Biochemist: Which surface of Mini-ribonuclease 3 from Bacillota does this 81-residue minibinder cover?

The target sequence: MEENKLEFEKEMLVSASKKSSKNTTMYSPAQLAYAGDAVYEMLVRSYIIKNNDINVNKMHRLTVKFVKAKAQAYIVSKLDNELTDEEKTIVKRGRNAKVTSSPKNAELMDYRYATGFEALVGYLYLNDELDRLMELFEKIIEIIEKDEEHENN

The starting binder: GKEEAKKKLEELRKDADKDLEELFKFLREGLKKAKEDGDDDDDSDAVKAVRRQGSLIFRRLVDRFARRKLAIIEEEEKEQQ

A model of the two together, with the target as the first chain:
């Protein structure tokens, strides 16, 4: 198992090629968040489809529980202790990428934190860190499904 | 308008869901077959090949979804401007 992950990382190092160090990112934090928005929605939809008989209304209700800004902000704060320093840096950059202050402090913080979460997802996806992305996604599922009591309260 | 954008997003999501179901079926059946041949559980070359192909398919689905989603959003924003 761990040897297979190392072989995967060796393939990435070969494709990253010469002179350049690993993790050469050309994307702005906003671009990472855009990619992460799409990636995360697709992961959530895949999970829900696997576990449910589906109609349009049910997909919407279940998907929103994962993807709304308040949920993403909650998720990323619950993941904080699970993130590496590099991942925390990406979240911070996404959180600071766009400040379109509209009104209330709580809404602004939710949007900022959600953007940070999406930037992390996009970063992992675009750097081909799919094993890590799936590891975090499993934890995200636990956070959301365990904390249905929290949302009901 | 907004109603047309909502309908286009809904259609996009239905198409994505269908493609995801097909990908999930591919992964389940491929991994099951690879492990039933199995001397080793999840270290085999057959398991690695199925996962790699699944990842490539998933990326195509995500890229298409992202491009189509962006196109719908940009079209709506132009109408608002």
């Amino acid at each position: 198992m761990e040897e297979n992950k190392l072989e995967f990382e060796k393939e990435m190092l070969v494709s990253a090629s010469k002179k350049s160090s690993k993790n050469t990112t050309m994307y702005s934090p906003a671009q990472l968040a855009y990619a992460g928005d799409a990636v995360y929605e697709m992961l959530v939809r895949s999970y829900i489809i696997k576990n449910n008989d589906i109609n349009v209304n049910k997909m919407h209700r279940l998907t929103v529980k994962f993807v709304k800004a308040k949920a993403q902000a909650y998720i990323v704060s619950k993941l904080d202790n699970e993130l590496t320093d590099e991942e925390k840096t990406i979240v911070k950059r996404g959180r600071n990428a766009k400040v379109t202050s509209s009104p209330k402090n709580a809404e602004l913080m939710d949007y900022r934190y959600a953007t940070g979460f999406e930037a992390l997802v996009g970063y992992l996806y675009l750097n081909d860190e799919l094993d890590r992305l799936m590891e975090l996604f499993e934890k995200i599922i636990e956070i959301i499904e365990k904390d249905e009591e929290h949302e009901n309260n | 308008g907004k109603e047309e954008a909502k309908k286009k997003l809904e259609e996009l999501r239905k198409d994505a869901d269908k493609d995801l179901e097909e990908l999930f079926k591919f992964l389940r059946e491929g991994l099951k077959k690879a492990k039933e041949d199995g001397d080793d559980d999840d270290d085999s070359d057959a398991v690695k090949a199925v996962r790699r192909q699944g990842s490539l398919i998933f990326r195509r689905l995500v890229d298409r979804f992202a491009r189509r989603k962006l196109a719908i959003i940009e079209e709506e924003e132009k109408e608002q401007q």

Structural biologist: Two binder helices lie along a largely helical surface. The target's Ala38, Val39, Met42 and Ile49 form a nonpolar strip, bordered by Tyr34, Tyr125 and the charged Asp37, Glu41, Arg45 and Asp128. All structures and binding outcomes here are computed, not measured. We compare each mutant with the template, meaning the best design so far.

Biochemist: Does K48Q/A66K impair binding?

Structural biologist: Yes, predicted binding is severely impaired. The binder's Lys48 has no lasting target contact, while Ala66 makes a backbone hydrogen bond with the target's Tyr34. A charged lysine may fit poorly there, but the mutant cannot be placed reliably, so that is an inference.

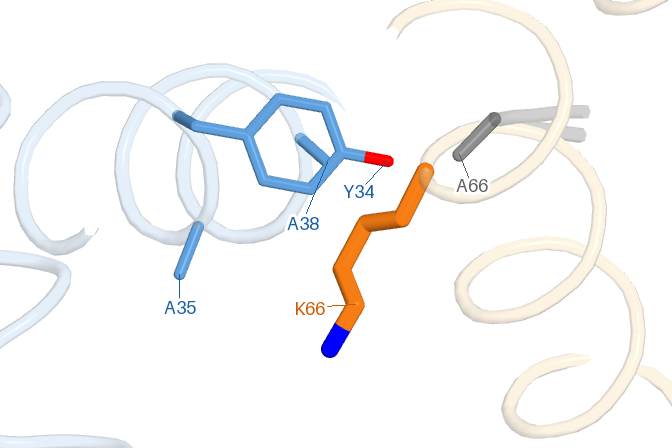
A66K beside target Tyr34, Ala35 and Ala38, with the old side chain gray, the new one orange and target residues blue. In every panel, a dashed line is a polar contact in that particular model; a bond that most other predictions lack is treated as absent in the text.

Biochemist: Does the binder bind better with L20D/F65P?

Structural biologist: No, it is predicted to be far worse, with no dependable bound arrangement. Binder Leu20 normally rests against target Met42, Arg45, Ser46 and Ile49, and binder Phe65 against target Ala38, Glu41 and Met42. Aspartate would bury a charge and proline can break a helix, so either could be responsible.

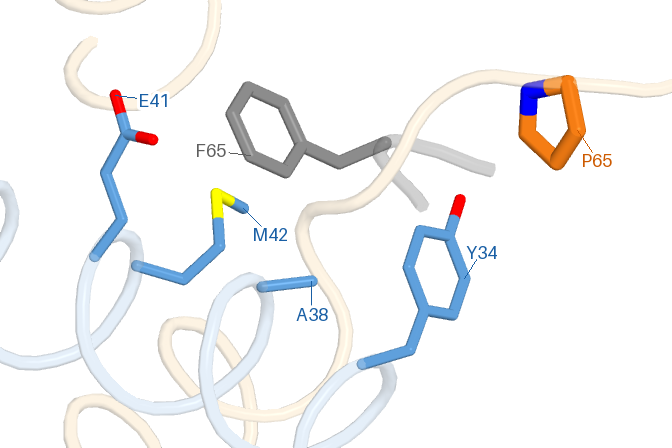
F65P laid onto the template's pose, near target Ala38, Glu41 and Met42.

Biochemist: Tell me whether R13L/F65Y raises binding.

Structural biologist: It doesn't; it lowers predicted binding. Binder Leu13 touches target Glu41 and Arg45 but lacks arginine's salt bridge to Glu41. Binder Tyr65 keeps phenylalanine's neighbours and adds a hydrogen bond to that glutamate, apparently without compensating. The binder also shifts, and its Phe58 leaves target Met42.

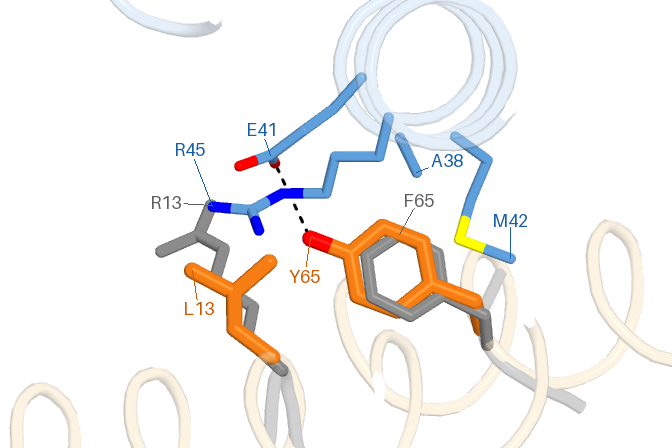
R13L/F65Y near target Glu41, Met42 and Arg45, with the old binder laid onto the new pose.

Biochemist: Is A66I/E74Q worth synthesizing if I want tighter binding?

Structural biologist: Likely yes: predicted binding improves, and this becomes the template. Binder Ile66 trades alanine's backbone hydrogen bond for contact with target Ala38, Val39 and Tyr125. The binder resettles, bringing its Phe58, Lys69 and Ile73 against target Ser46, Ala38 and Tyr34 respectively, while its Ala16 and Phe58 leave target Met42. Position 74 has no stable contact before or after, so better nonpolar filling at 66 is plausible, though not isolated.

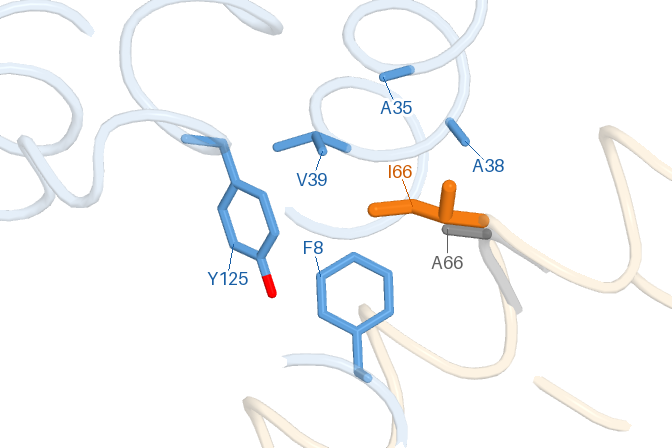
A66I near target Ala38, Val39 and Tyr125, with the old binder laid onto the new pose.

Biochemist: True or false: relative to this template, D17E/F65Y would favor binding.

Structural biologist: False; the prediction strongly disfavors it. Binder Asp17 forms a salt bridge with target Arg45 and touches Ile49, whereas the longer glutamate only grazes Arg45, suggesting that reach matters as well as charge. Binder Tyr65 loses target Glu41. As the binder moves, its Ile66 leaves target Ala38 and its Glu77 loses a hydrogen bond to target Tyr34.

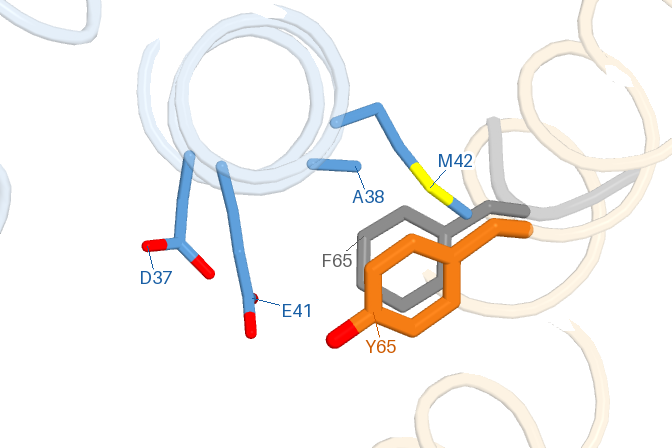
F65Y near target Ala38, Glu41 and Met42, with the old binder laid onto the new pose.

Biochemist: What is the expected outcome of L20K/I66V?

Structural biologist: Probably much weaker binding, and no trustworthy complex emerges. Lysine brings charge to the binder's Leu20 site, beside the target's positive Arg45, while valine shortens the side chain reaching target Ala38, Val39 and Tyr125. Both could hurt.

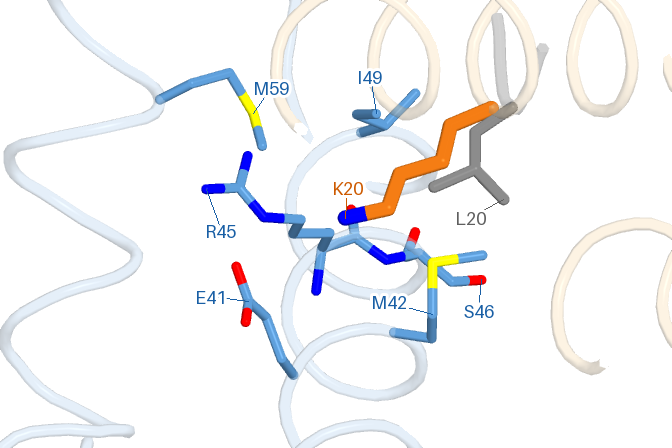
L20K laid onto the template's pose, near target Met42, Arg45 and Ile49.

Biochemist: Does R13A/F65H impair binding?

Structural biologist: Yes, greatly, according to the prediction. Binder Ala13 cannot reach target Glu41 or Arg45, so the salt bridge disappears. Binder His65 keeps target Ala38 but loses Glu41 and Met42. A new contact between binder Ile66 and target Ala35 seems little compensation.

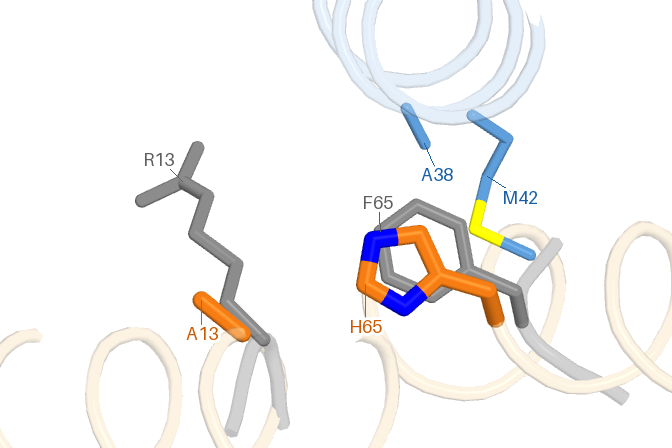
R13A/F65H with target Ala38 and Met42, the old binder laid onto the new pose.

Biochemist: Is binding better with L20I/F65M/R67Y/E77D?

Structural biologist: No, it is computed to be much worse. The binder's Leu20 and Phe65, both against target Met42, change shape, and its Glu77, hydrogen bonded to target Tyr34, is shortened. Its Arg67 has no regular partner. Nonpolar character alone may be insufficient, but without a credible bound structure the cause stays open.

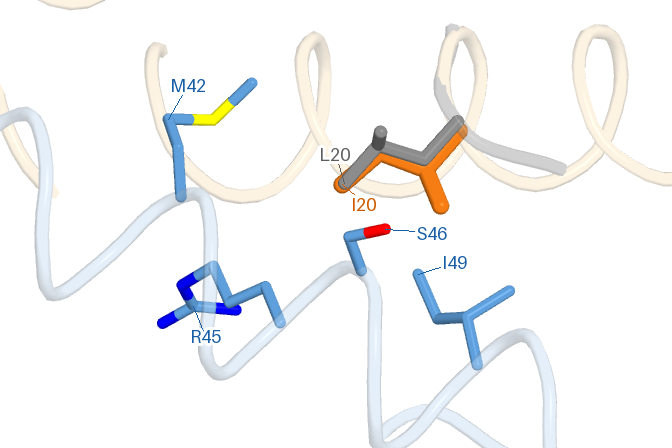
L20I laid onto the template's pose, near target Met42, Arg45, Ser46 and Ile49.

Biochemist: Say whether D17M/L20D/F24Q/D63Y raises binding.

Structural biologist: It doesn't; predicted binding falls steeply, and the binder's placement is uncertain. The mutations remove binder Asp17, which pairs with target Arg45, and binder Asp63, which hydrogen bonds to target Tyr125. They also make positions 20 and 24 polar where both cover target Ile49. Any of these might contribute.

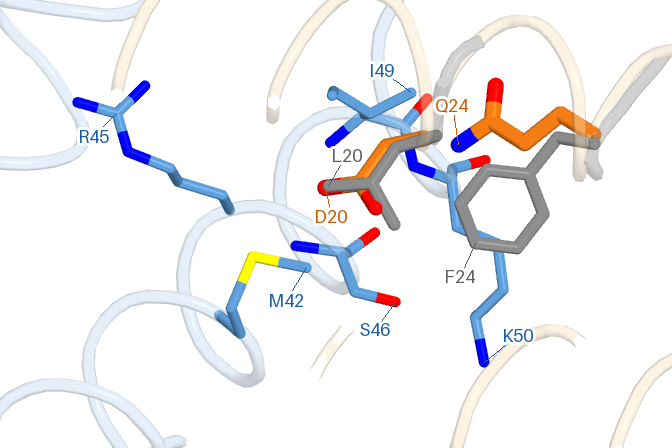
L20D/F24Q laid onto the template's pose, near target Met42, Ile49 and Lys50.

Biochemist: Would R13Y/F65Y be worth making for tighter binding?

Structural biologist: No, it is expected to bind far worse. Binder Tyr13 touches target Glu41 without a salt bridge, and binder Tyr65 retains only target Met42. The binder's Phe58 regains that methionine, but its Asp17 loses target Ile49, and its Ile66 and Lys69 lose target Ala38. The tyrosines may disturb the surrounding fit.

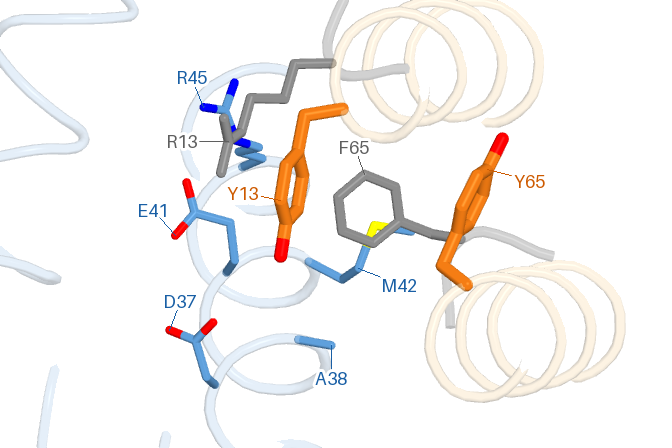
R13Y/F65Y near target Ala38, Glu41, Met42 and Arg45.

Biochemist: True or false: G30K/F58Y would favor binding over the template.

Structural biologist: True, as modelled, and both mutations carry forward. Binder Tyr58 keeps the ring against target Ser46 and adds a hydrogen bond to it, although binder Leu20 loses that serine. Position 30 has no persistent contact either way. Pairing tyrosine's hydroxyl with a polar neighbour may explain the gain, but neither mutation appears alone.

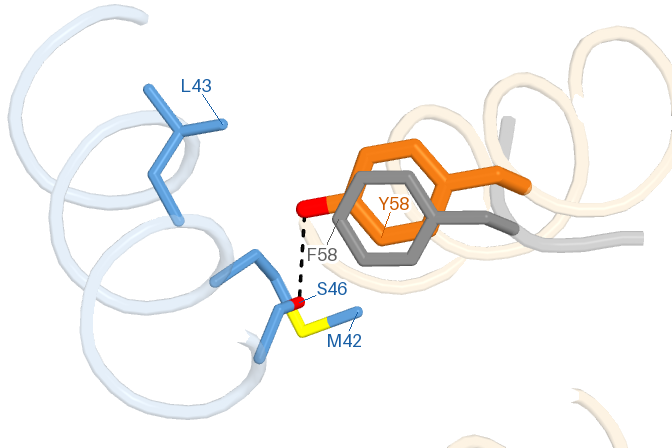
F58Y near target Met42, Leu43 and Ser46.

Biochemist: What should I expect from I73R/E77R?

Structural biologist: Predicted binding is about unchanged, so the template stays. Binder Arg73 exchanges isoleucine's contact with target Tyr34 for a salt bridge to target Asp37. Binder Arg77 only brushes that tyrosine, losing glutamate's hydrogen bond. The gain and losses may cancel.

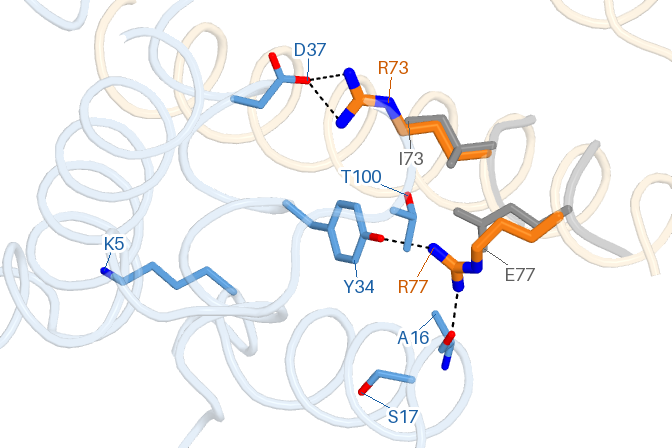
I73R/E77R near target Tyr34, Asp37 and Thr100.

Biochemist: Does R13F/D17E/R59L/I66Q impair binding?

Structural biologist: Yes, the predicted loss is large, with no convincing complex. In the template, binder Arg13, Asp17 and Arg59 form salt bridges with target Glu41, Arg45 and Asp128 respectively. Altering them all, while turning the binder's Ile66 polar, plausibly undermines both charge pairing and nonpolar fit.

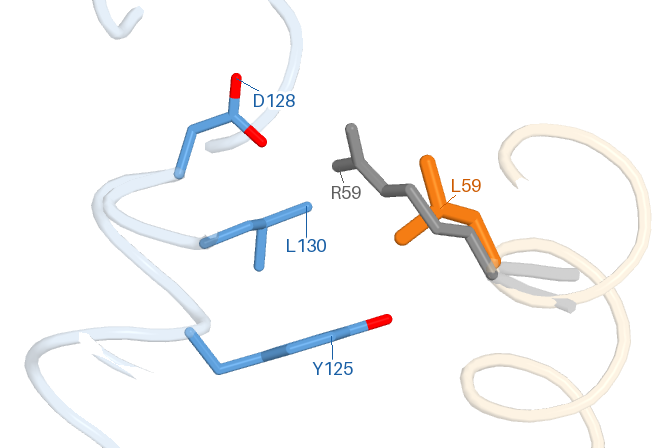
R59L laid onto the template's pose, near target Tyr125, Asp128 and Leu130.

Biochemist: Does the binder do better with R13N/I73M?

Structural biologist: No, modelled binding is far worse. Binder Met73 still meets target Tyr34, but binder Asn13 loses target Glu41 and Arg45. The binder shifts, its Asp17 leaving target Ile49 and its Tyr58 gaining a hydrogen bond to the backbone of target Met42. The missing salt bridge is my main suspect, though both mutations could matter.

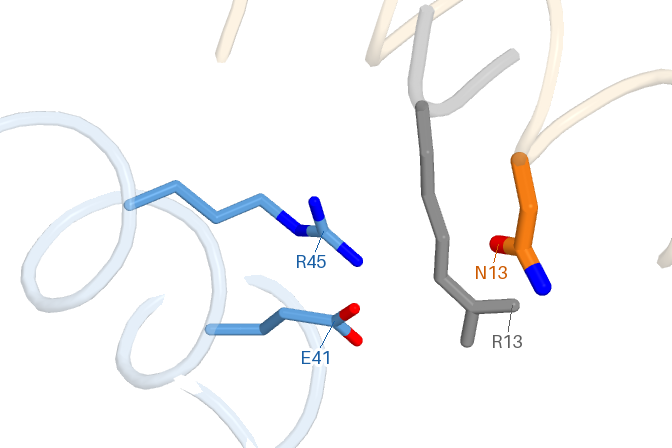
R13N near target Glu41 and Arg45.

Biochemist: Tell me whether L20M/I66T raises binding.

Structural biologist: It doesn't; it sharply lowers computed binding, and the new contacts are too uncertain to describe. Methionine is more flexible than the binder leucine seated against target Met42, Arg45 and Ile49. Threonine is smaller and more polar than the isoleucine against target Ala38, Val39 and Tyr125. Either might loosen the fit.

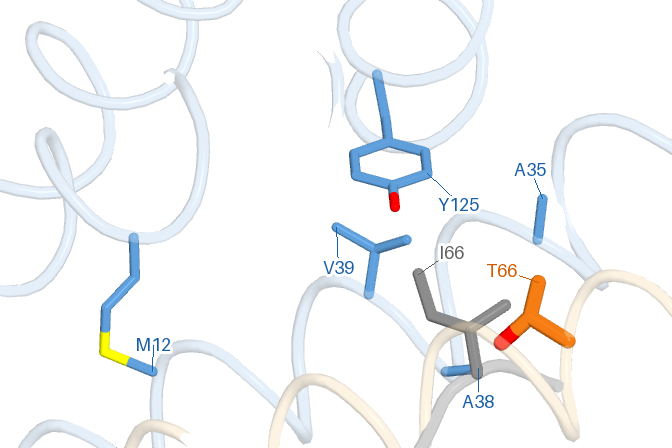
I66T near target Ala38, Val39 and Tyr125.

Biochemist: Is D17Y/R59L/V62W/K69L worth synthesizing for tighter binding?

Structural biologist: No, it is predicted to bind much worse and finds no reliable position. It removes the binder's salt bridges to target Arg45, Asp128, Asp37 and Glu41. Tryptophan may also crowd the space where binder Val62 meets target Met42 and Tyr125.

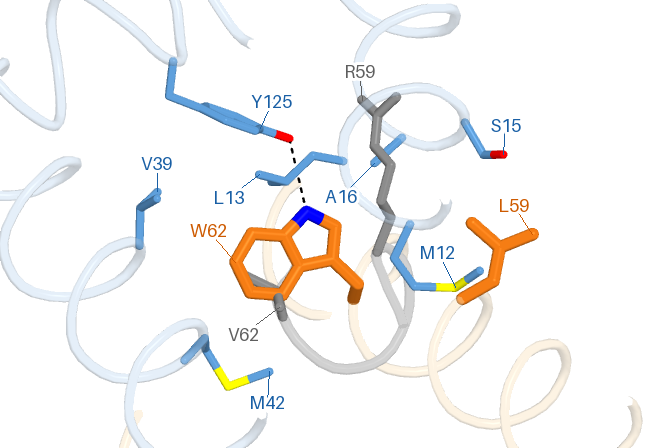
R59L/V62W near target Val39, Met42 and Tyr125.

Biochemist: True or false: relative to the template, F24L/S55A/V62I/L70S would favor binding.

Structural biologist: True; predicted binding improves, and this becomes the template. Binder Leu24 meets target Phe8, where phenylalanine meets Ser46, Ile49 and Lys50. Binder Ala55 nestles against target Met12, Ser15 and Ala16, whereas serine has no consistent partner. Binder Ile62 adds target Val39 to Met42 and Tyr125, and binder Glu21 picks up target Ile49. Binder Ser70 largely gives up leucine's contact with target Tyr34. Broader nonpolar coverage may explain the gain, but no single mutation can take credit.

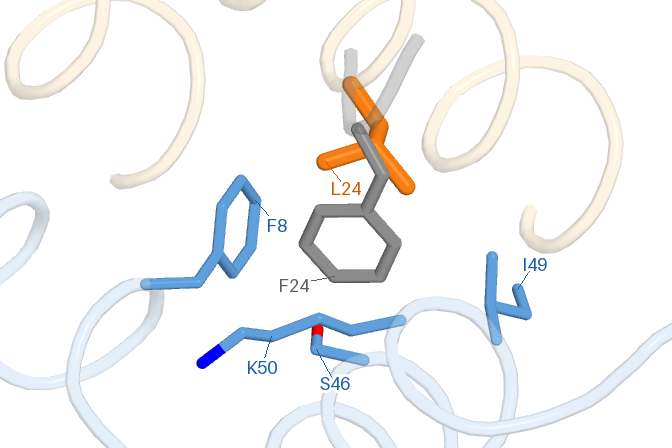
F24L with target Phe8, Ser46, Ile49 and Lys50.

Biochemist: Which design is best overall?

Structural biologist: That last mutant, which carries F24L/G30K/S55A/F58Y/V62I/A66I/L70S/E74Q. It is predicted to bind far better than the starting binder, with a confidently modelled interface.

Its sequence: GKEEAKKKLEELRKDADKDLEELLKFLREKLKKAKEDGDDDDDSDAVKAVRRQGALIYRRLIDRFIRRKSAIIQEEEKEQQ

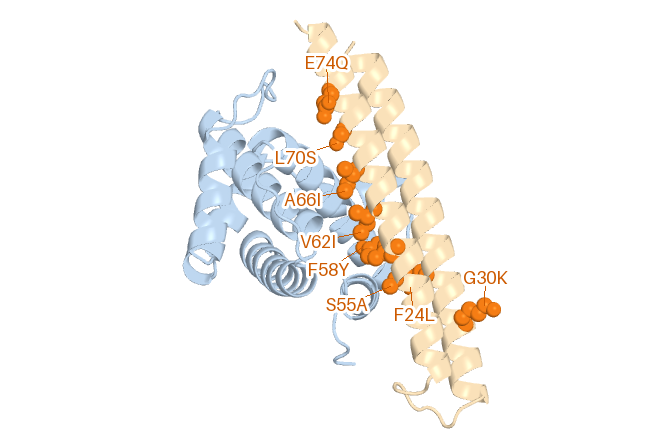
The final complex, with the target pale blue, the binder pale orange and side chains that differ from the start as orange spheres.

Biochemist: So what does this target want from a binder?

Structural biologist: The predictions favor a closely fitted nonpolar core: binder Leu20, Ile62, Phe65 and Ile66 over target Ala38, Val39, Met42, Ile49 and Tyr125. In the best design, binder Leu23, Leu24, Leu27 and the small Ala55 extend that cover to the patch around target Phe8 and Met12, while binder Tyr58 offers target Ser46 a hydrogen bond.

Around the core, they favor matched charges: binder Arg13 with target Glu41, binder Asp17 with target Arg45, binder Arg59 with target Asp128, and binder Lys69 with target Asp37 and Glu41. Binder positions 73 and 77 look more forgiving, accepting arginines together.

They argue against replacing the binder's Arg13, Asp17, Leu20 or Phe65, and against charged or polar side chains at 66. Even similar residues need care, since tyrosine for phenylalanine accompanies a predicted gain at 58 but a loss every time at 65. Because the mutations come in combinations, each preference remains an inference.